Changing a nanobody against an HPF/RaiA family protein

A protein surface that mixes exposed backbone, small hydrophobic side chains and charges of both signs poses a difficult chemical problem: a partner must cover it closely while replacing the hydrogen bonds that its polar groups give up with water. The site here, formed by a strand, a loop and a helix, belonged to an HPF/RaiA family ribosome-associated protein from Aurantimonas, possibly a single domain of it. The binder was a nanobody of 123 residues. All structures and shifts in binding described here were computed, and none was measured.

Target sequence: MDIEIRTDSNIDGDADMVDKAKNEVEKSLGRFDAHVTSIHIHFSDASAGKEGLEDIQCMIEARMEGRKPEAVTEKASTTDNALSSAIGKMRRLLDSEIGKMRDAR

Starting nanobody: QVQLVESGGGLVQAGGSLRLSCAASGSTSSIKMMGWYRQAPGKERELVAAITNTGSTRYADSVKGRFTISRDNAKNTVYLQMNSLKPEDTAVYYCNFNTEYVYTFRGVPDGYWGKGTPVTVSS

Backbone model:
Amino acid sequence: MDIEIRTDSNIDGDADMVDKAKNEVEKSLGRFDAHVTSIHIHFSDASAGKEGLEDIQCMIEARMEGRKPEAVTEKASTTDNALSSAIGKMRRLLDSEIGKMRDAR
Amino acid sequence: QVQLVESGGGLVQAGGSLRLSCAASGSTSSIKMMGWYRQAPGKERELVAAITNTGSTRYADSVKGRFTISRDNAKNTVYLQMNSLKPEDTAVYYCNFNTEYVYTFRGVPDGYWGKGTPVTVSS
Repeated sequence: MDIEIRTDSNIDGDADMVDKAKNEVEKSLGRFDAHVTSIHIHFSDASAGKEGLEDIQCMIEARMEGRKPEAVTEKASTTDNALSSAIGKMRRLLDSEIGKMRDAR
Repeated sequence: QVQLVESGGGLVQAGGSLRLSCAASGSTSSIKMMGWYRQAPGKERELVAAITNTGSTRYADSVKGRFTISRDNAKNTVYLQMNSLKPEDTAVYYCNFNTEYVYTFRGVPDGYWGKGTPVTVSS
């Protein structure tokens, strides 16, 4: 599956963070490679630089050929926490959707 | 709006070297990330190397130790030094500039693309 990670201009990009995020995606979502063609991750600052700076948003979109994209969004005070929460949510969603495909045989 | 022009491609024997250049014109002050991609005949375009506005670099495993990406901020130019070239490096090489930090592990990002410069490595 293709993996793309993007951050807004308001969030510092960091190659180490991106490598860690890629590894977490592969570890947690890699077993869906037979069904998922691409994973898109977008980090954004939902607080727009305001006081607190706690609202990091992580959106994950998963695409499967011939099906609507699946997307989840989570917020946390750090990119690590937002990513971990969003990956967990996406994993559960993909388990359910792929289970439905096998059961509908 | 940003316009990109690649140059420096050509024919070279295996083991040789080439230096690619990508000159950018237009409104480049918001550019966060620059990169080189390549597309061999019958294959999909793939990342070769990327560099951020802060100097962080990333390379495809197949080119690590042989290729070096660099930039000249004063000239709005990004370079790819390609050493120890192999026939499998034969491709059209494209530069890409982006206003966001975009990291692809397969596939290619959006942003501004050049028209490409062909590189042929003969055995």

Residues are numbered sequentially along each chain, without an antibody numbering scheme. In the starting model, the binder's third complementarity-determining loop, CDR3, lay alongside the target's first strand, with Tyr101, Tyr103 and Phe105 pairing backbone to backbone with target Thr7, Ile5 and Ile3. Binder Glu100 and Asp110 formed salt bridges with target Arg6, and Arg58 of CDR2 formed one with target Asp19. Each mutant was made from the best design so far, called the parent, and replaced it only if it was predicted to bind better.

Mutant 1. Isoleucine was put in place of Asp110, the CDR3 residue that formed a salt bridge with target Arg6. Predicted affinity fell, and the binder could no longer be placed on the target with confidence. A hydrocarbon side chain cannot pair with arginine's positive charge, so loss of the salt bridge was the likely cause.

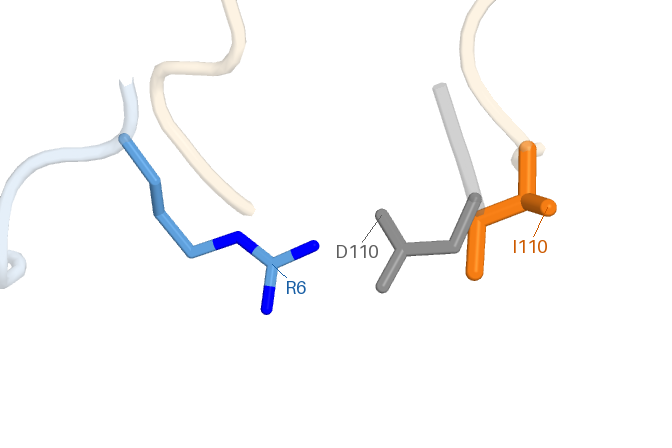
Isoleucine in place of Asp110 near target Arg6, with the old side chain gray, the new one orange and target residues blue, as in all the close-ups. Only one of the repeated predictions is pictured each time, with dashes for its possible hydrogen bonds; only those that persist from model to model count as bonds in the text.

Mutant 2. Threonine took the place of Ser56, a CDR2 residue with no lasting contact with the target. The modelled interaction was essentially unchanged. Threonine made no regular contact either, and its extra methyl group apparently found nothing to fill or obstruct.

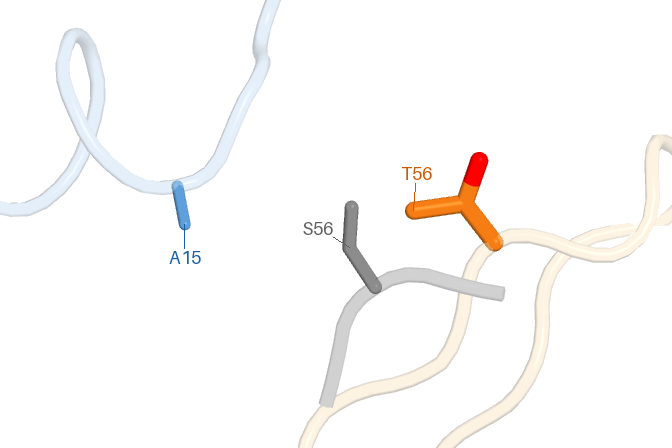
Threonine in place of Ser56, with target Ala15.

Mutant 3. Arginine was introduced in place of Phe105, which paired with the backbone of target Ile3 and laid its ring against Ile3, Ile5, Val18 and Lys22. The change was computed to be strongly unfavorable, and no dependable binding geometry emerged. A positive charge may have been unwelcome among these hydrophobic groups, particularly beside the positive Lys22.

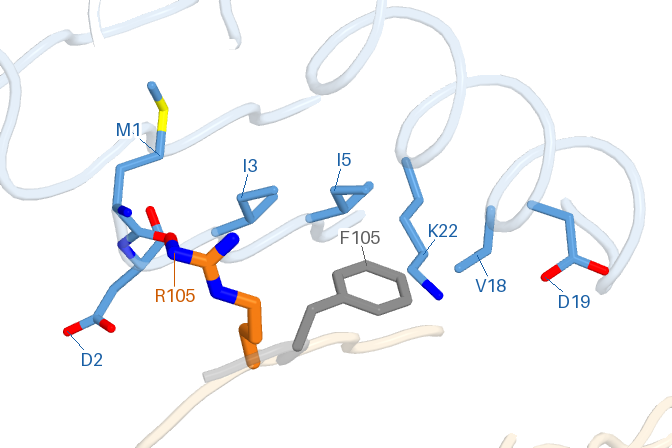
Arginine in place of Phe105, with target Ile3, Ile5, Val18, Lys22 and neighboring residues.

Mutant 4. Tyrosines stood in place of Asn98 and Arg106 in CDR3. Asn98 had only grazed target Arg6, while Arg106 had rested on target Met1 and Asp2 and hydrogen-bonded to the Met1 backbone. Predicted affinity fell sharply, and the arrangement of the complex became uncertain. Removing a positive charge from beside Asp2 could have contributed, as could crowding at position 98.

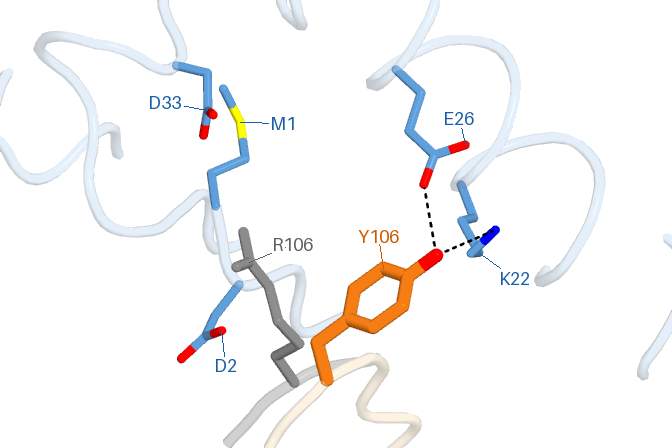
Tyrosine in place of Arg106, with target Met1, Asp2, Lys22, Glu26 and Asp33.

Mutant 5. This mutant had isoleucine in place of Val102, which lay against target Glu4 and Arg6, and proline in place of Phe105, with its backbone pairing and hydrophobic contacts. Predicted affinity hardly moved. Ile102 touched only Arg6, and Pro105, lacking an amide hydrogen, lost the backbone bond and leaned on target Ile3 and Glu4. Binder Arg58 gained a hydrogen bond to the backbone of target Ala15 and contact with Val18, though it also approached the like charge of Lys22. These shifts may have offset the losses.

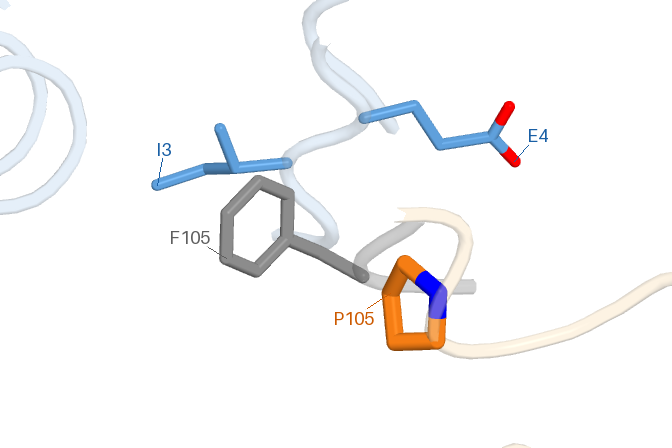
Proline in place of Phe105, with target Ile3 and Glu4 and the old binder laid onto the new pose.

Mutant 6. Asparagine in place of Tyr101, the backbone partner of target Thr7, was combined with serine in place of Asp110, the charged partner of target Arg6. The modelled interaction became much weaker, with no reliable placement of the binder. Mutant 1 made the lost aspartate a plausible cause, but the smaller side chain at 101 may have added to the cost.

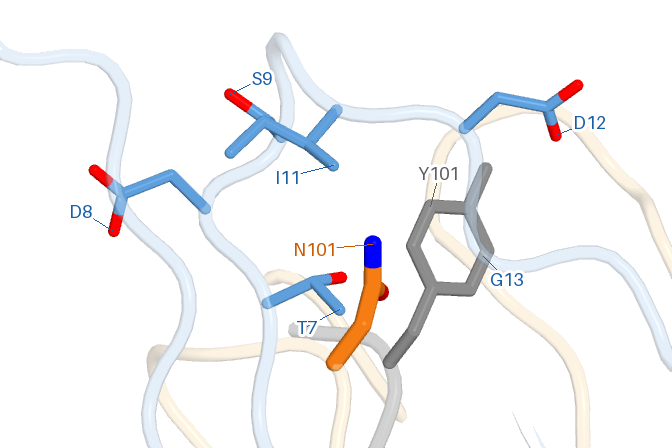
Asparagine in place of Tyr101, with target Thr7, Asp8, Ser9, Ile11, Asp12 and Gly13.

Mutant 7. Serine was put in place of Tyr101 and tyrosine in place of Phe105, altering the residues paired with target Thr7 and Ile3. The combination was computed to be unfavorable, and its geometry was too uncertain to assign contacts. Either the loss of bulk at 101 or the added hydroxyl at 105 might have been responsible.

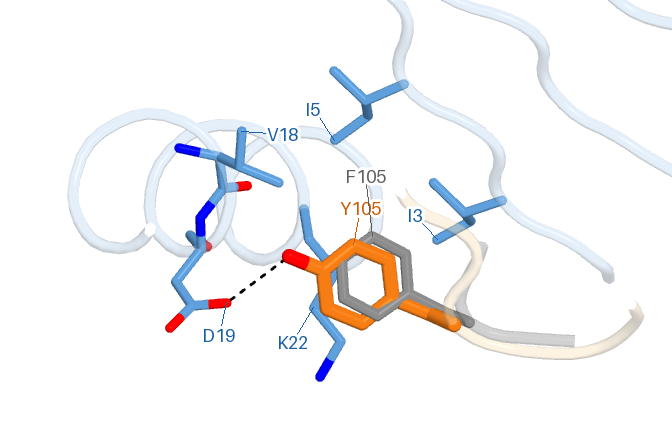
Tyrosine in place of Phe105, with target Ile3, Ile5, Val18, Asp19 and Lys22.

Mutant 8. Tyrosine again stood in place of Phe105, opposite target Ile3, now with arginine in place of Tyr101, opposite target Thr7. Predicted affinity stayed level with the parent's. Both backbone pairings survived, and Tyr105 lost contact with target Ile5 but hydrogen-bonded to Asp19. Since this mutant differed from mutant 7 only at 101, arginine suited that position better than serine, perhaps because a long side chain supports the strand better than a short one.

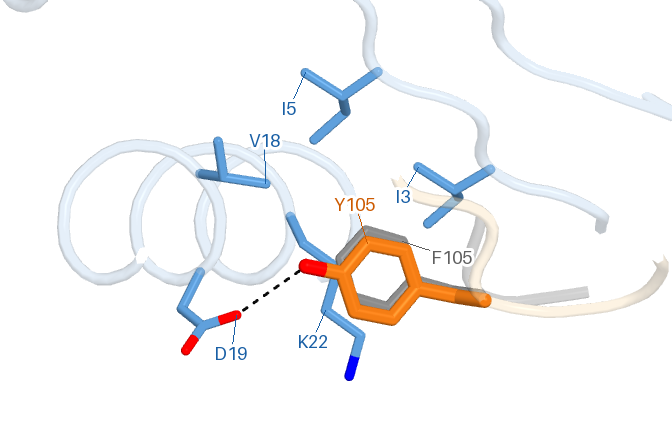
Tyrosine in place of Phe105, alongside target Ile3, Ile5, Val18, Asp19 and Lys22.

Mutant 9. Glutamates were introduced in place of Thr99, a CDR3 residue that stayed clear of the target, and Phe105, whose ring lay between the target's strand and helix. The modelled interaction grew stronger, and this mutant became the parent. Glu99 remained out of contact. Glu105 gave up target Ile5, Val18 and Lys22 but kept the pairing with Ile3 and added a hydrogen bond to its backbone. Binder Lys32 now bonded to the backbone of target Ser9 and Ile11, and Tyr101 rested on Thr7. Better anchoring at both ends of the strand may have outweighed the lost ring, although neither change could be credited alone.

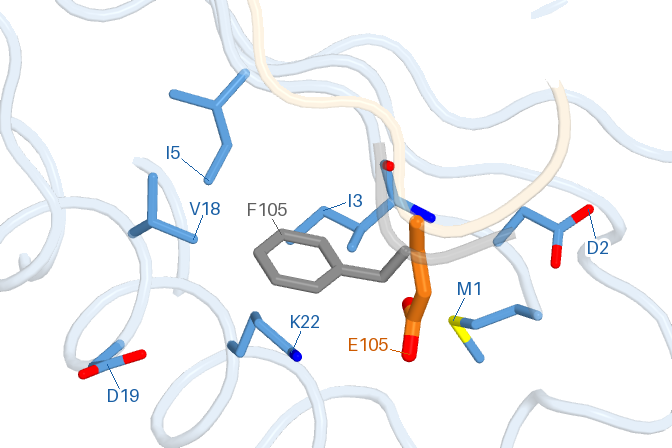
Glutamate in place of Phe105, with target Ile3, Ile5, Val18, Lys22 and neighboring residues.

Mutant 10. Threonine in place of Lys32, the CDR1 residue bonded to the backbone of target Ser9 and Ile11, accompanied serine in place of Asp110, the partner of target Arg6. Predicted affinity dropped steeply, and the binder had no well-defined position. Threonine was probably too short to reach the target loop and serine could not form a salt bridge, so either loss may have mattered.

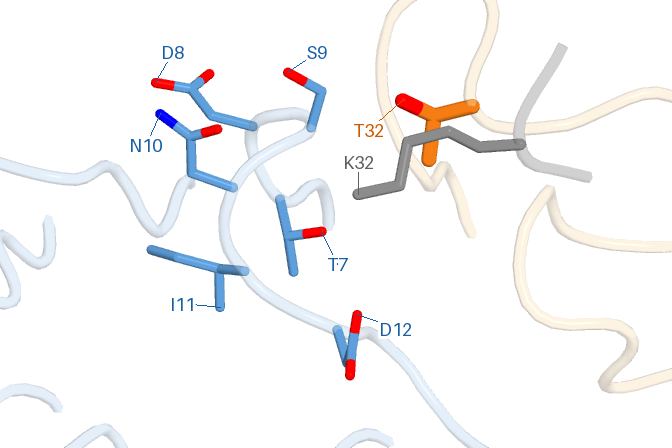
Threonine in place of Lys32, with the target segment from Thr7 to Asp12.

Mutant 11. Arginine was put in place of Thr54, a CDR2 residue in glancing contact with target Asp12. This was computed to be highly unfavorable, and the complex could not be modelled with confidence. The parent's contacts offered no explanation, since the nearby aspartate should have complemented the new charge.

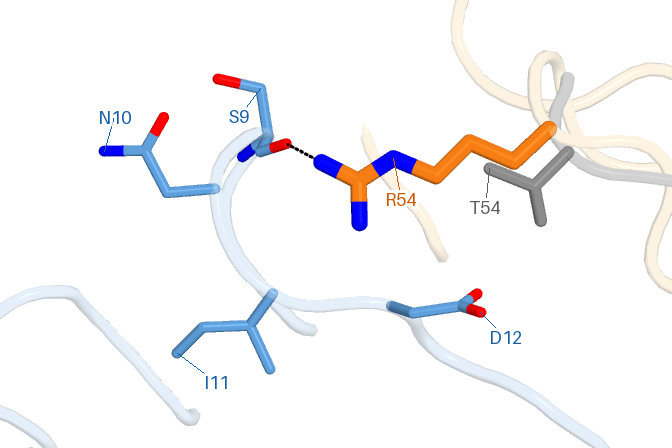
Arginine in place of Thr54, with target Ser9, Asn10, Ile11 and Asp12.

Mutant 12. Arginine in place of Thr54, near target Asp12, was now joined by tyrosine in place of Arg58, which in this parent lay against target Ala15. Predicted affinity rose, and both changes were carried into a new parent. Arg54 formed a salt bridge with Asp12, while Tyr58 rested on target Val18 and hydrogen-bonded to Lys22. Binder Ser56 gained a bond to the Ala15 backbone and Tyr101 reached Asp12, although Lys32 lost its hydrogen bonds, Glu100 packed less closely on target Arg6, and framework Glu44 approached the like charge of target Asp2. Tyr58 alone distinguished this mutant from mutant 11, and it may have seated CDR2 so that Arg54 could be accommodated.

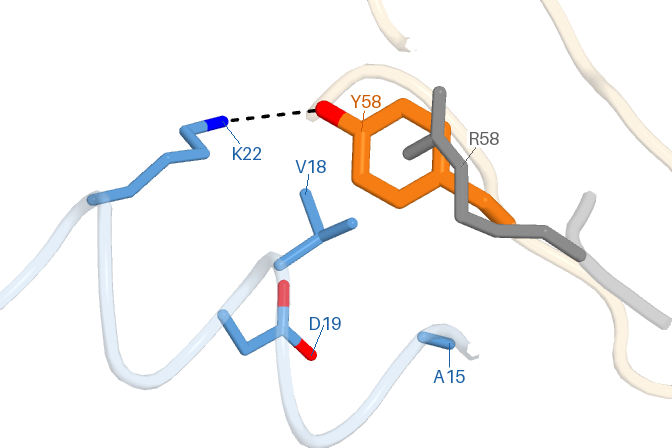
Tyrosine in place of Arg58, with target Ala15, Val18, Asp19 and Lys22.

Mutant 13. Serine took the place of Tyr58, which touched Val18 and Lys22 on the target helix. The modelled interaction weakened. Ser58 made no persistent contact, and binder Ser56 lost its hold on target Asp14 and Ala15, although Tyr101 now touched Asp14. A hydroxyl was apparently insufficient without the ring that carried it to the helix and covered Val18.

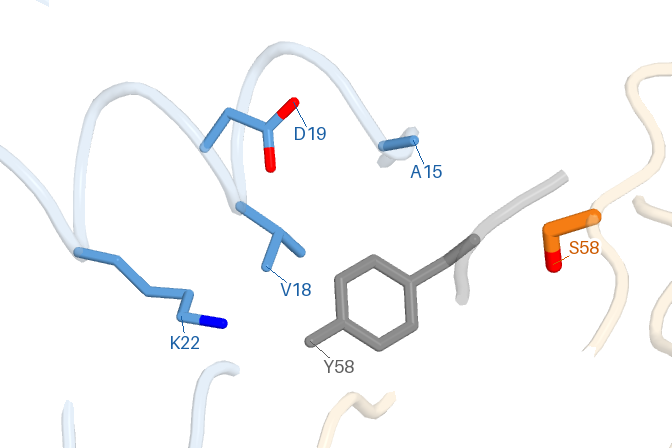
Serine in place of Tyr58, with target Ala15, Val18, Asp19 and Lys22.

Mutant 14. Leucine stood in place of Val102, which lay on target Arg6, and glutamate in place of Thr104, which touched and hydrogen-bonded to target Glu4. Predicted affinity fell a long way, leaving no trustworthy model of the complex. Glu104 may have repelled Glu4. Both changes also removed β-branched side chains, which favor the extended backbone needed for strand pairing.

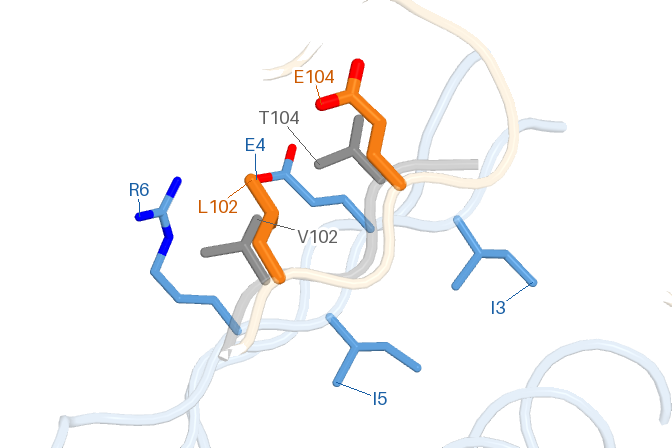
Leucine in place of Val102 and glutamate in place of Thr104, with target Ile3, Glu4, Ile5 and Arg6.

Mutant 15. Leucine was put in place of Arg106 and glutamine in place of Asp110, residues that in this parent formed salt bridges with target Asp2 and Arg6, respectively. The pair was computed to be very unfavorable, and the binder's placement was left in doubt. Neutral side chains could preserve neither salt bridge, a likely reason for the loss, though the share of each was unknown.

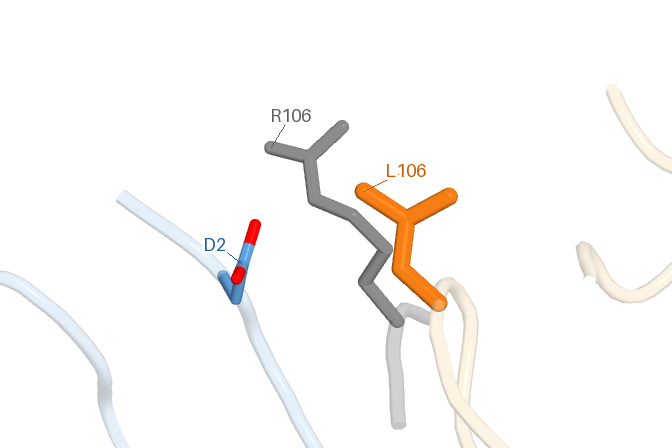
Leucine in place of Arg106, with target Asp2.

Mutant 16. Lysine was introduced in place of Thr104, the hydrogen-bonding partner of target Glu4. The modelled interaction became far weaker. Lys104 did form a salt bridge with Glu4, but neighboring Glu105 lost its backbone pairing with target Ile3, and Ser56 lost its bond to target Ala15. The new charge pair seemed a poor exchange for a threonine that had helped keep the strands aligned.

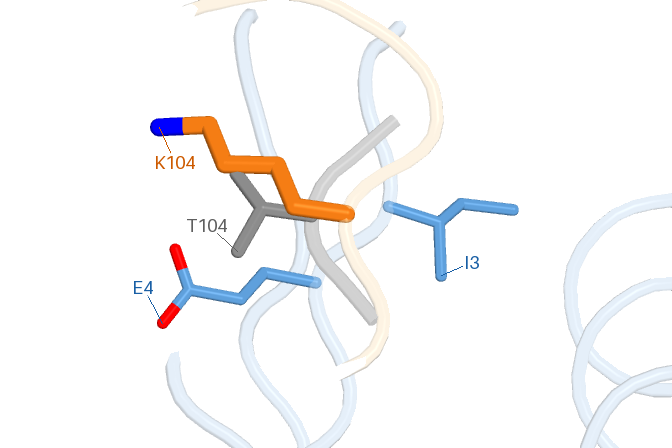
Lysine in place of Thr104, with target Ile3 and Glu4.

Mutant 17. Phenylalanine returned in place of Glu105, which bonded to the backbone of target Ile3 and sat near the like charge of Asp2. Glutamate was also put in place of Val108, a CDR3 residue without regular target contact. No appreciable change in affinity was predicted. Phe105 covered target Ile3, Ile5, Val18 and Lys22 again, but without the backbone bonds, and Tyr58 lost Val18 and Lys22. Glu108 stayed out of contact. The two rings may have competed for the same patch of helix.

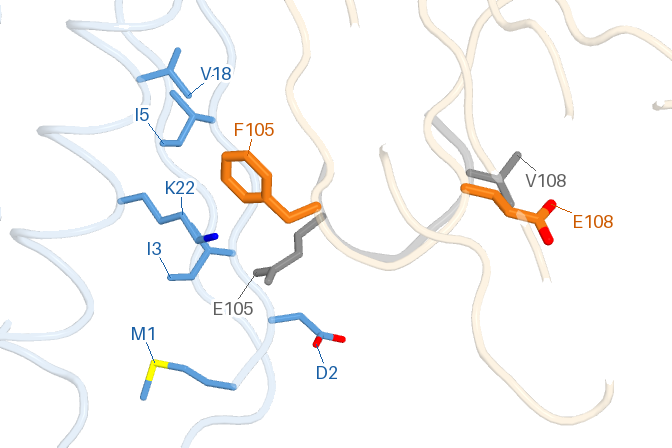
Phenylalanine in place of Glu105 and glutamate in place of Val108, with target Ile3, Ile5, Val18, Lys22 and neighboring residues.

Mutant 18. Serine in place of Thr104, which bonded to target Glu4, was combined with histidine in place of Arg106, which paired with target Asp2. Predicted affinity fell markedly. Ser104 still touched Glu4 but made no hydrogen bond, and His106, shorter than arginine and mostly uncharged, only brushed Asp2. The loss of these polar contacts probably explained the result, without showing which mattered more.

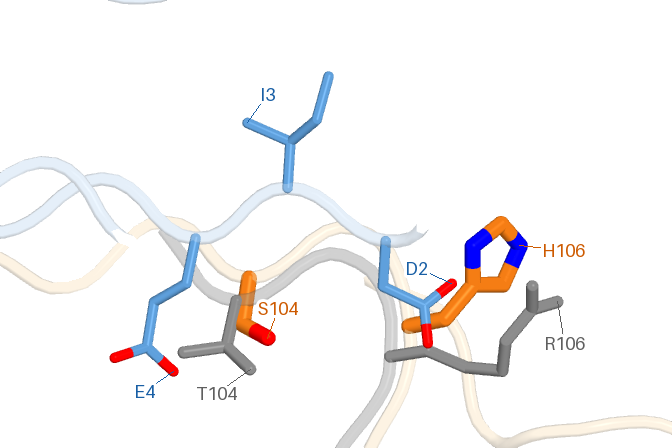
Serine in place of Thr104 and histidine in place of Arg106, with target Asp2, Ile3 and Glu4.

Mutant 19. Leucine was put in place of Met33, a CDR1 residue that made no consistent contact with the target. The modelled interaction became much stronger, and the change was kept. Leu33 was also out of contact, and the only difference at the interface was that Glu105 no longer packed against target Ile3. The contacts did not explain the gain; leucine may have steadied the binder's own loops.

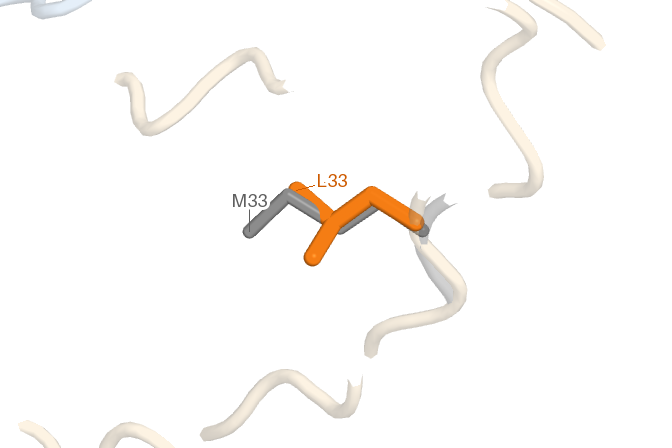
Leucine in place of Met33, with no target residue close enough to be drawn.

Mutant 19 was the best design overall. It carried Leu33, Arg54, Tyr58, Glu99 and Glu105, had a confidently modelled interface, and was predicted to bind far better than the starting nanobody.

Final nanobody: QVQLVESGGGLVQAGGSLRLSCAASGSTSSIKLMGWYRQAPGKERELVAAITNRGSTYYADSVKGRFTISRDNAKNTVYLQMNSLKPEDTAVYYCNFNEEYVYTERGVPDGYWGKGTPVTVSS

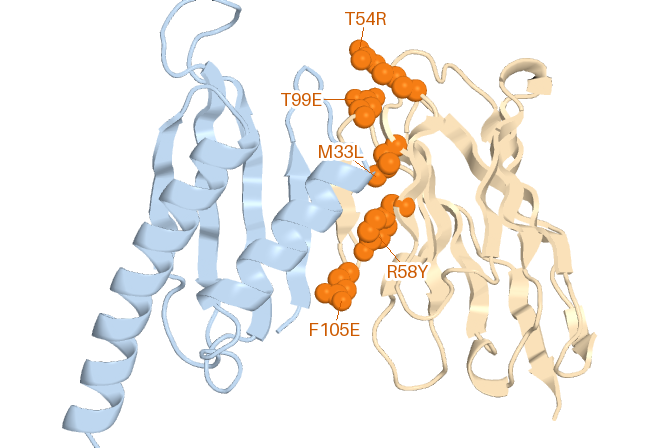
The whole final complex, with the target pale blue, the binder pale orange and the side chains that differ from the start as orange spheres.

The predictions for this target favored a binder that paired CDR3 with the exposed strand, through the backbone of positions 101, 103 and 105 opposite target Thr7, Ile5 and Ile3. They favored a large side chain at 101, tyrosine or arginine, and β-branched residues between the pairing positions: valine at 102 over target Arg6 and, most clearly, threonine at 104 against Glu4. Charged partners flanked this core, with Asp110 and Glu100 meeting target Arg6 and Arg106 meeting Asp2. Position 105 accepted glutamate or an aromatic ring in suitable combinations.

On the helix, the models favored tyrosine at binder position 58, covering target Val18 and bonding to Lys22, with Ser56 reaching the Ala15 backbone. Arg54 was favorable only in company with Tyr58, and its salt bridge was not a firm feature of the final model. Away from the interface, leucine was preferred to methionine at 33. The predictions argued against arginine at 105, lysine at 104, serine at 58 and removal of the charge at 110. Small side chains at 101 and replacements for Arg106 also fared poorly, though they were tested only alongside other changes.